# Designing a nanobody against NHP2-like protein 1

The target is NHP2-like protein 1: MTEPEVNPKAYPLADATLTKTILDLVQQASNYKQLRKGANEATKTLNRGISEFIVMAADAEPLEIILHLPLLCEDKNVPYVFVRSKQALGRACGVSRPVIATSVTIKEGSQLKPQIQSVQMAIERLLV

The starting nanobody, numbered sequentially along its chain: QVQLQESGGGLVQAGGSLRLSCAASGNTSSINVMGWYRQAPGKEREFVASIGRSGYTNYADSVKGRFTISRDNAKNTVYLQMNSLKPEDTAVYYCAVSLRFRPFIEANVDYWGQGTQVTVSS

This is the structural model for those sequences.
Amino acid sequence: MTEPEVNPKAYPLADATLTKTILDLVQQASNYKQLRKGANEATKTLNRGISEFIVMAADAEPLEIILHLPLLCEDKNVPYVFVRSKQALGRACGVSRPVIATSVTIKEGSQLKPQIQSVQMAIERLLV
Amino acid sequence: QVQLQESGGGLVQAGGSLRLSCAASGNTSSINVMGWYRQAPGKEREFVASIGRSGYTNYADSVKGRFTISRDNAKNTVYLQMNSLKPEDTAVYYCAVSLRFRPFIEANVDYWGQGTQVTVSS
Repeated sequence: MTEPEVNPKAYPLADATLTKTILDLVQQASNYKQLRKGANEATKTLNRGISEFIVMAADAEPLEIILHLPLLCEDKNVPYVFVRSKQALGRACGVSRPVIATSVTIKEGSQLKPQIQSVQMAIERLLV
Repeated sequence: QVQLQESGGGLVQAGGSLRLSCAASGNTSSINVMGWYRQAPGKEREFVASIGRSGYTNYADSVKGRFTISRDNAKNTVYLQMNSLKPEDTAVYYCAVSLRFRPFIEANVDYWGQGTQVTVSS
């Protein structure tokens, strides 16, 4: 039995280890008020130039409702990555509902900066 | 649109060195990964090396330790230093650019250069 297939358009896709790192950071970003939830909010942070990176859920139904985000991230040179589960992303955001997109935002003097930079580099490695 | 111009190819003796350059022009602020592919006569185009904006690199096994990729982000130029060249390295070398945060594979390349011939004589 092969693993369930992920929509080919949902990449880069984080593996299990990177997913855990990303979701832990999303939870901390929420605690530090450095998180926006939702596709519309993520879009706003990209247009305003205040996004550190974007996390999306590969099981968004339909996936097409968030596919403008990869293109916008590319235009704005913002790293982006998919995780497999909108339920897991929702839990990391501290809500009891699925979340299909989030933006970790820029905050001067953030104690999360080293972790954010580490995730940004890990996402870049998926592309090289 | 991005335009790519390769230079630095030529004829060299086995064991010798060449340095390829590829300058990007146009809408270069959206460039993410730059790299090189090559195609020998009668063979499929193959990955050689790639480099991200932060300088993280990837190499095909056949060139590790002999080739070094580097990038000047201010000039939007990627370089391939090729040392210890072998006749098997003979190919047309193509500059390749990806604008997306996706794996740097042939299908994901957004722009290609026209290619530069590298010929390694024995």

Nothing here was measured in a binding experiment: every structure and outcome is a computed prediction.

## CDR2 near the target's C-terminus

Problem: Trial 1 takes the starting design as the baseline and makes T57I. The binder's Thr57, in CDR2, only grazes the target's last residue, Val128. What does a greasier side chain do here?

Solution: The variant ranks lower. It has no reliably predicted binding position, so its contacts cannot be read. Threonine's hydroxyl or smaller size may suit the loop.

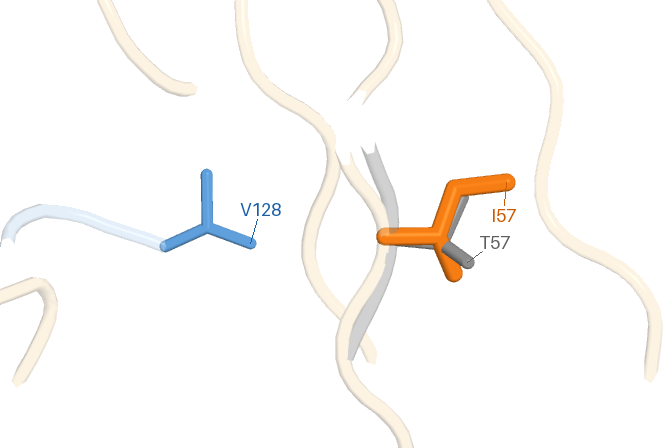
T57I near Val128, overlaid on the baseline's pose, with the old side chain gray, the new one orange and target residues blue. Dashes in these pictures mark polar contacts in a single prediction; only those that persist from model to model count as bonds in the text.

Problem: Trial 2 is S50H. Ser50, also in CDR2, makes marginal contact with the target's Val128. How does a polar ring compare?

Solution: Histidine ranks lower, and the model cannot place the nanobody with confidence. There may be little room at this position.

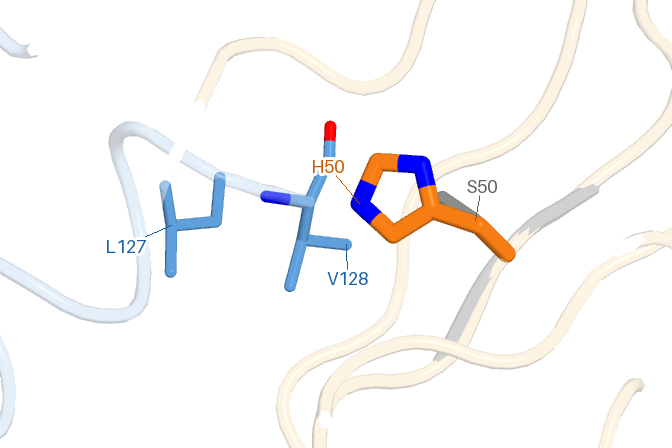
S50H overlaid on the baseline's pose, with target Leu127 and Val128.

Problem: Trial 3, G52V, adds a side chain where CDR2 brushes the target's Glu124 and Val128. What follows?

Solution: The design ranks lower, with an uncertain pose. Glycine may allow a close approach or a backbone shape that branched valine hinders.

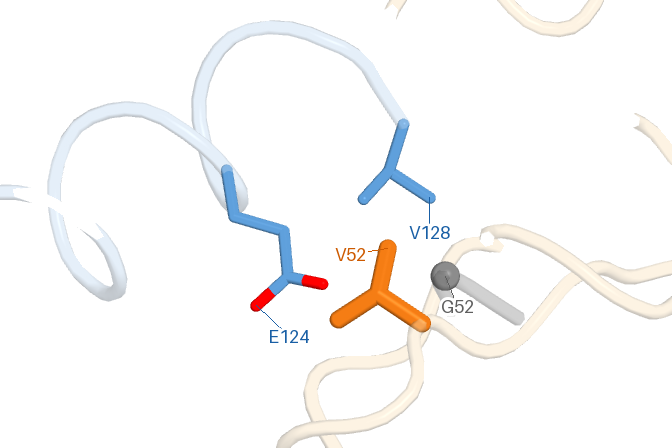
G52V with target Glu124 and Val128.

## The margins of CDR3 and CDR2

Problem: Trial 4 is R102N. In CDR3, Arg102 lightly touches the target's Tyr80 and Leu127. How does a shorter, neutral residue fare?

Solution: It ranks lower and yields no dependable complex. Arginine's length or charge may matter more than its faint contacts suggest.

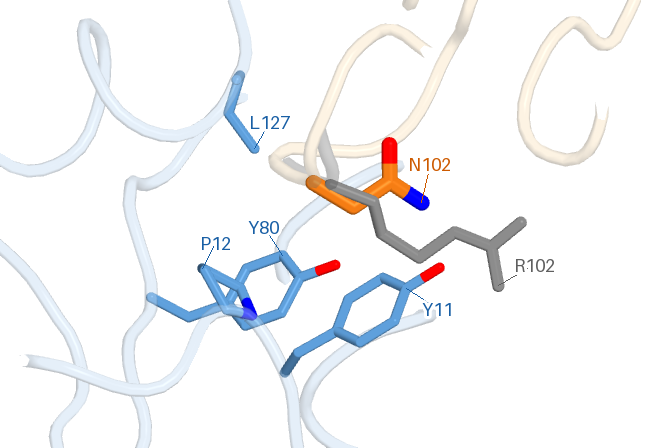
R102N overlaid on the baseline's pose, with target Tyr11, Pro12, Tyr80 and Leu127.

Problem: Trial 5, S50T, keeps the hydroxyl of the serine that grazes the target's Val128 and adds a methyl group. What does that do?

Solution: Threonine also ranks lower, without a trustworthy pose. Both replacements are larger than serine, which is consistent with a cramped position.

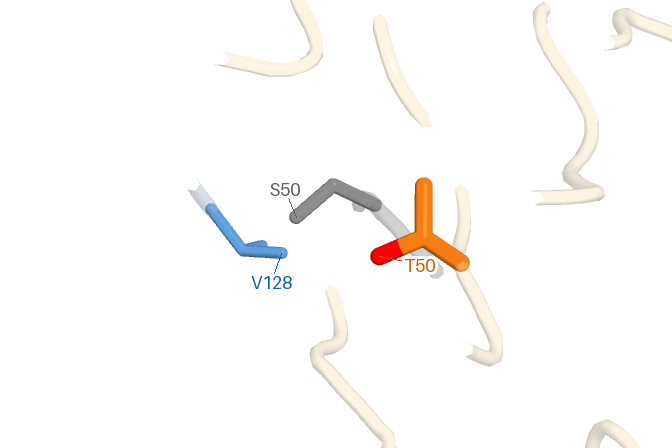
S50T with target Val128.

Problem: Trial 6 is R102W. How does a broad aromatic ring compare with the arginine that skims the target's Tyr80 and Leu127?

Solution: This variant ranks lower, and its placement is unresolved. Asparagine and tryptophan differ greatly in size, but both give up a flexible, positively charged chain, which may be the relevant loss.

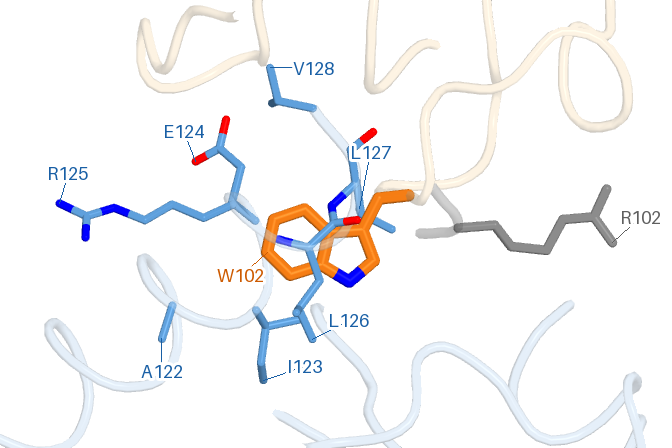
R102W overlaid on the baseline's pose, with target residues Ala122 through Val128.

Problem: Trial 7, G52D, puts an acid in place of the glycine lying just against the target's Glu124 and Val128. What is the result?

Solution: Aspartate ranks lower, with no settled pose. Repulsion from Glu124 is possible, but neutral valine also lost ground, so a need for glycine's compactness or flexibility explains both better.

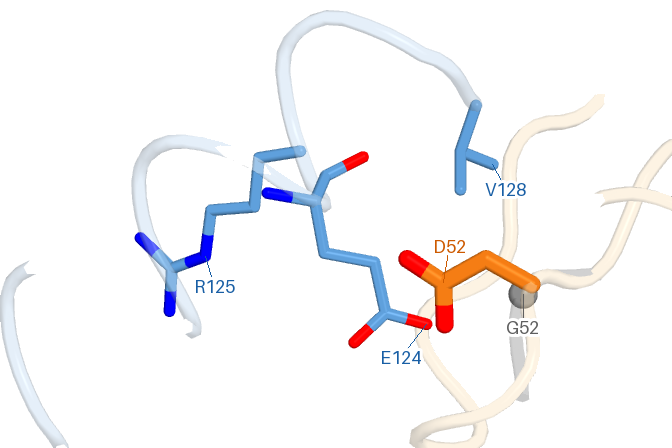
G52D overlaid on the baseline's pose, with target Glu124, Arg125 and Val128.

Problem: Trial 8 is L99H. Leu99 of CDR3 has no consistent contact with the target. Does its identity matter?

Solution: The histidine variant ranks lower and cannot be positioned reliably. Contacts do not explain this, though a hydrophobic residue here may support the loop.

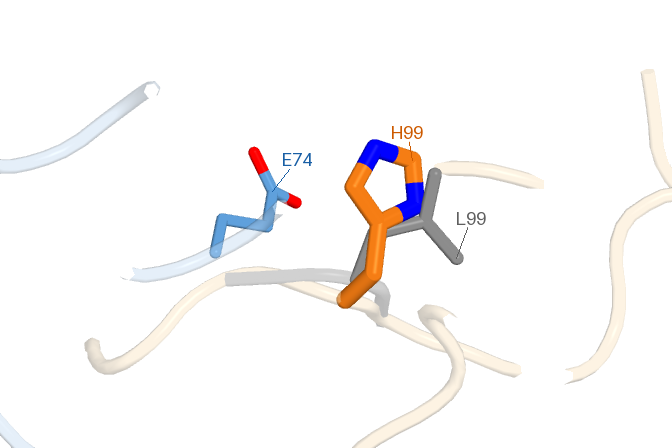
L99H overlaid on the baseline's pose, with target Glu74.

Problem: Trial 9, N108G, removes another CDR3 side chain that makes no lasting target contact. What happens?

Solution: The design ranks lower, again with a doubtful pose. Glycine might loosen CDR3, but the contacts offer no evidence. The starting design is still the baseline.

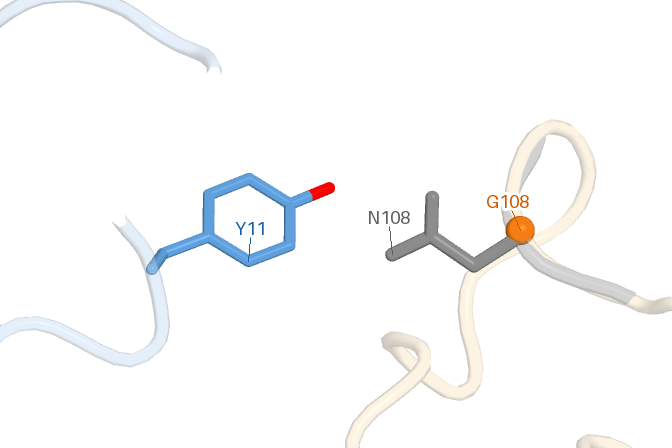
N108G overlaid on the baseline's pose, with target Tyr11.

## CDR3 beside the Tyr80 strand

Problem: Trial 10 is F101Q. The binder's Phe101 rests against the target's Asn77, Val78, Pro79 and Leu127, and its backbone hydrogen-bonds to Tyr80. How does an amide compare with the ring?

Solution: Glutamine ranks far higher, and this design becomes the baseline. Its side chain hydrogen-bonds to the backbone of Val78 and Tyr80 and lies against Tyr80 and Leu127, while its own backbone bonds to Glu74. In CDR2, Gly55 and Tyr56 gain backbone bonds to the target's Glu124, which Tyr56 now also leans on. The likely lesson is that this seemingly greasy patch exposes backbone groups that an amide can satisfy and a phenyl ring cannot.

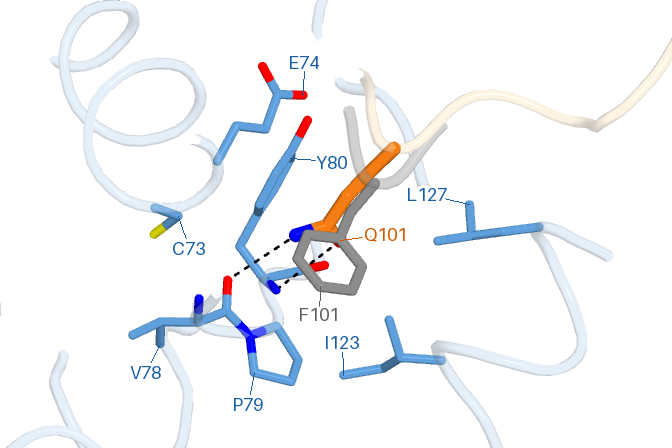
F101Q with target Cys73, Glu74, Val78, Pro79, Tyr80, Ile123 and Leu127.

## CDR2 along the C-terminal helix

Problem: Trial 11 adds I51P to the baseline carrying Gln101. Ile51 of CDR2 scarcely reaches the target's Val128. What does proline do here?

Solution: It ranks far lower, and no credible pose emerges. Proline restricts the backbone and lacks an amide hydrogen, so it probably distorts the base of CDR2.

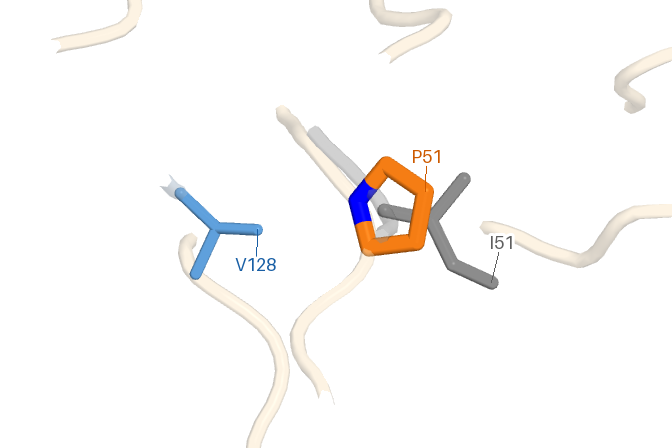
I51P overlaid on the baseline's pose, with target Val128.

Problem: Trial 12, Y56F, removes a hydroxyl. Tyr56 lies against the target's Met121, Glu124, Arg125 and Val128, with a backbone hydrogen bond to Glu124. How does the bare ring fare?

Solution: Phenylalanine ranks lower. It keeps the packing on Met121, Glu124 and Arg125 but loses Val128 and the backbone bond. Elsewhere, the binder's Ser29 and Arg53 lose contacts with Asn77, and Val33 with Leu127, although Gln101 gains a backbone bond to Tyr80. These scattered differences suggest that the nanobody sits a little differently.

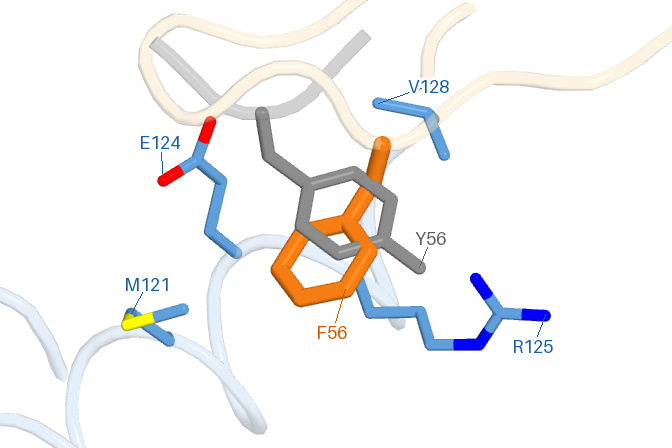
Y56F with target Met121, Glu124, Arg125 and Val128.

Problem: Trial 13 is Y56I. What happens when a branched aliphatic residue replaces the tyrosine against the target's Met121, Glu124, Arg125 and Val128?

Solution: The variant ranks far higher and is carried forward as the baseline. Ile56 nestles against Met121, Glu124 and Arg125 and retains the backbone bond to Glu124 that phenylalanine lost. Tyrosine's hydroxyl is therefore dispensable. A compact shape may fit the helix better than either ring, though the contacts alone do not explain so large a gain.

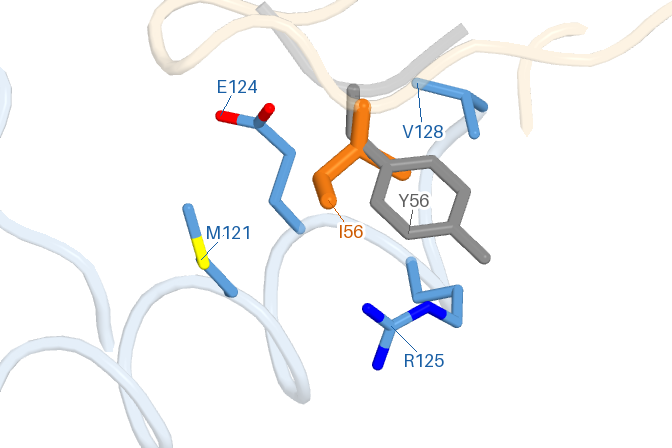
Y56I with target Met121, Glu124, Arg125 and Val128.

Problem: Trial 14 is S54F. The binder's Ser54 hydrogen-bonds to the target's Glu124 through both side chain and backbone. How does trading the hydroxyl for a ring turn out?

Solution: Phenylalanine ranks higher and joins the baseline. The backbone bond survives, and the ring settles against Pro79, Gln120 and Glu124. The binder's Ser30 gains a hydrogen bond to the backbone of Asp75, and Ile31 and Arg53 gain bonds with Asn77, while Val33 loses Leu127. Covering the surface between the target's loop and helix probably outweighs the lost serine bond.

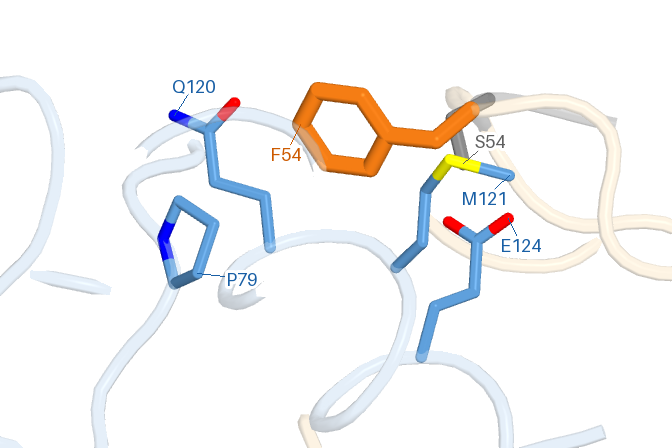
S54F with target Pro79, Gln120, Met121 and Glu124.

## CDR3 and CDR1, from Leu127 to Asn77

Problem: Trial 15 is F104Y. In CDR3, Phe104 presses on the target's Val128 and shares a backbone-to-backbone hydrogen bond with Leu127. What does an added hydroxyl do?

Solution: The design ranks far lower. Tyr104 merely brushes Leu127. The binder's Val33 and Asn58 lose their hold on Val128, and Ser30 its bond to Asp75. New contacts, from Asn32 to Asn77, Phe54 to Met121 and a salt bridge from Arg102 to Glu74, do not compensate. The hydroxyl probably fits poorly and unseats the grip on the target's C-terminus.

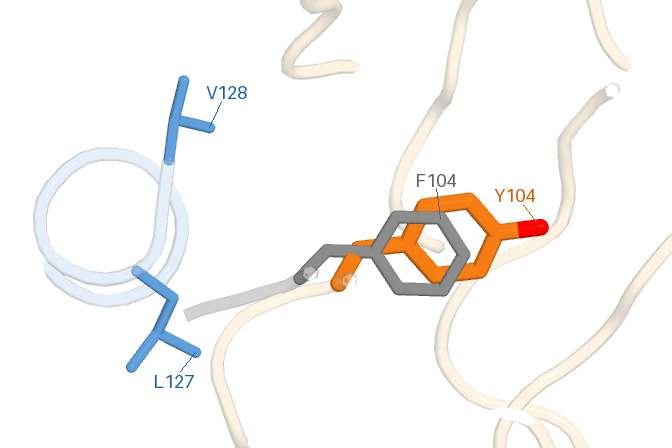
F104Y with target Leu127 and Val128.

Problem: Trial 16 is S29Q. Ser29 of CDR1 hydrogen-bonds to the target's Asn77 through its backbone. How does a longer side chain compare?

Solution: The two rank about level, and the baseline keeps serine. Gln29 makes the same backbone bond, so the side chain seems to contribute little.

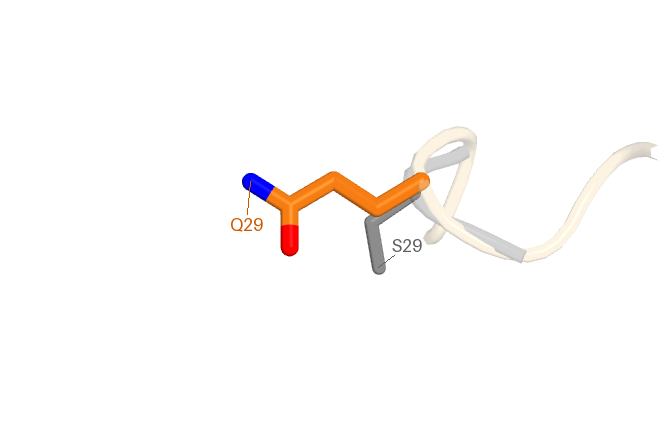
S29Q, with no target residue close enough to be drawn.

Problem: Trial 17 is Q101Y. The binder's Gln101 contacts the target's Glu74, Pro79, Tyr80 and Leu127, bonding to Glu74 through its backbone and to the backbone of Val78 and Tyr80 through its side chain. What does a polar aromatic do here?

Solution: Tyrosine ranks far lower. It keeps the packing and the Glu74 bond, and even reaches Pro12, but the bonds to Val78 and Tyr80 vanish. The binder's Ser30, Ile31 and Arg100 also lose contacts with Asp75, Asn77 and Glu74, respectively. Both aromatics trail glutamine, which points to the amide's hydrogen bonds as the likely advantage.

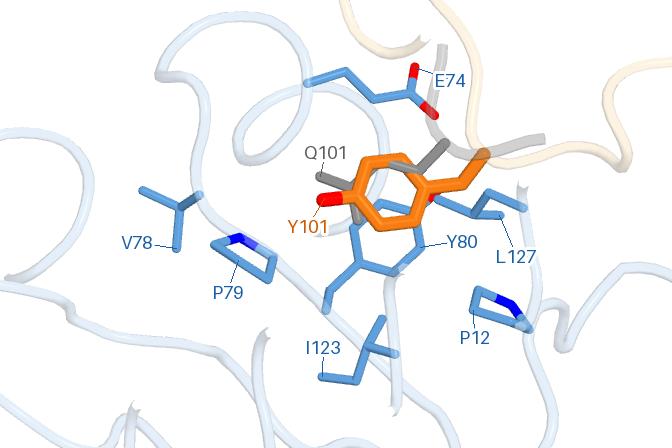
Q101Y with target Pro12, Glu74, Val78, Pro79, Tyr80, Ile123 and Leu127.

Problem: Trial 18 is L99V. In this baseline, Leu99 just grazes the target's Glu74. How does a shorter hydrophobic residue fare?

Solution: The ranking is essentially unchanged, and leucine stays. Val99 grazes Glu74 too, though Ser30 loses its bond to Asp75. Since histidine ranked lower in the starting design, this position may prefer an aliphatic side chain.

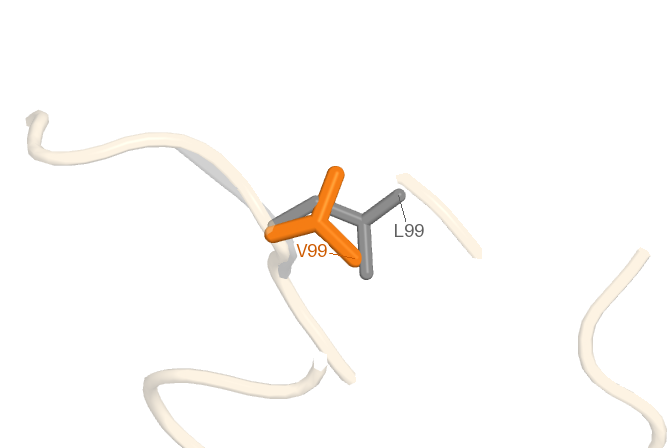
L99V, with no target residue close enough to be drawn.

## The whole interface

The best design overall carries F101Q+Y56I+S54F. It ranks far higher than the start, and its interface is predicted with confidence.

Its sequence is: QVQLQESGGGLVQAGGSLRLSCAASGNTSSINVMGWYRQAPGKEREFVASIGRFGITNYADSVKGRFTISRDNAKNTVYLQMNSLKPEDTAVYYCAVSLRQRPFIEANVDYWGQGTQVTVSS

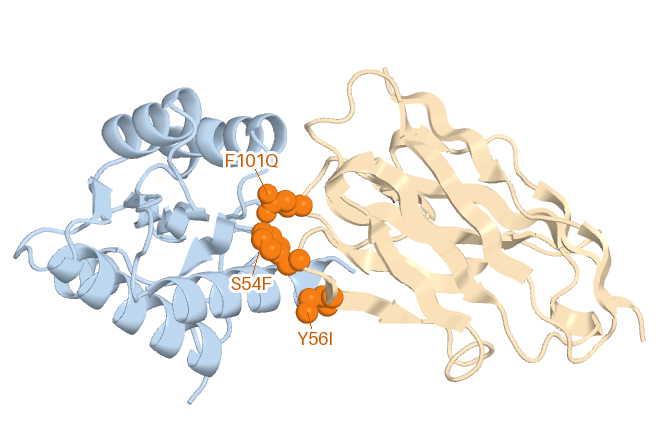
The final complex, with the target pale blue, the binder pale orange and the side chains changed by F101Q+Y56I+S54F as orange spheres.

The predictions favor glutamine at binder position 101, bonding to the backbone of the target's Val78 and Tyr80. Along the target's C-terminal helix, they favor a ring at binder position 54 and compact isoleucine at 56, with the backbone of residues 53 to 56 bonding to Glu124. The target's Leu127 and Val128 are held by the binder's Phe104, with Val33, Ile56 and Asn58 also meeting Val128. CDR1 bonds to the target's Asn77 and Asp75, with some latitude at binder position 29.

The predictions disfavor aromatics at binder position 101, phenylalanine at 56, tyrosine at 104 and proline at 51. They also favor an aliphatic residue at 99 and keeping the binder's Ser50, Gly52, Thr57, Arg102 and Asn108: despite their slight or absent starting contacts, every replacement tried at those five positions ranks lower.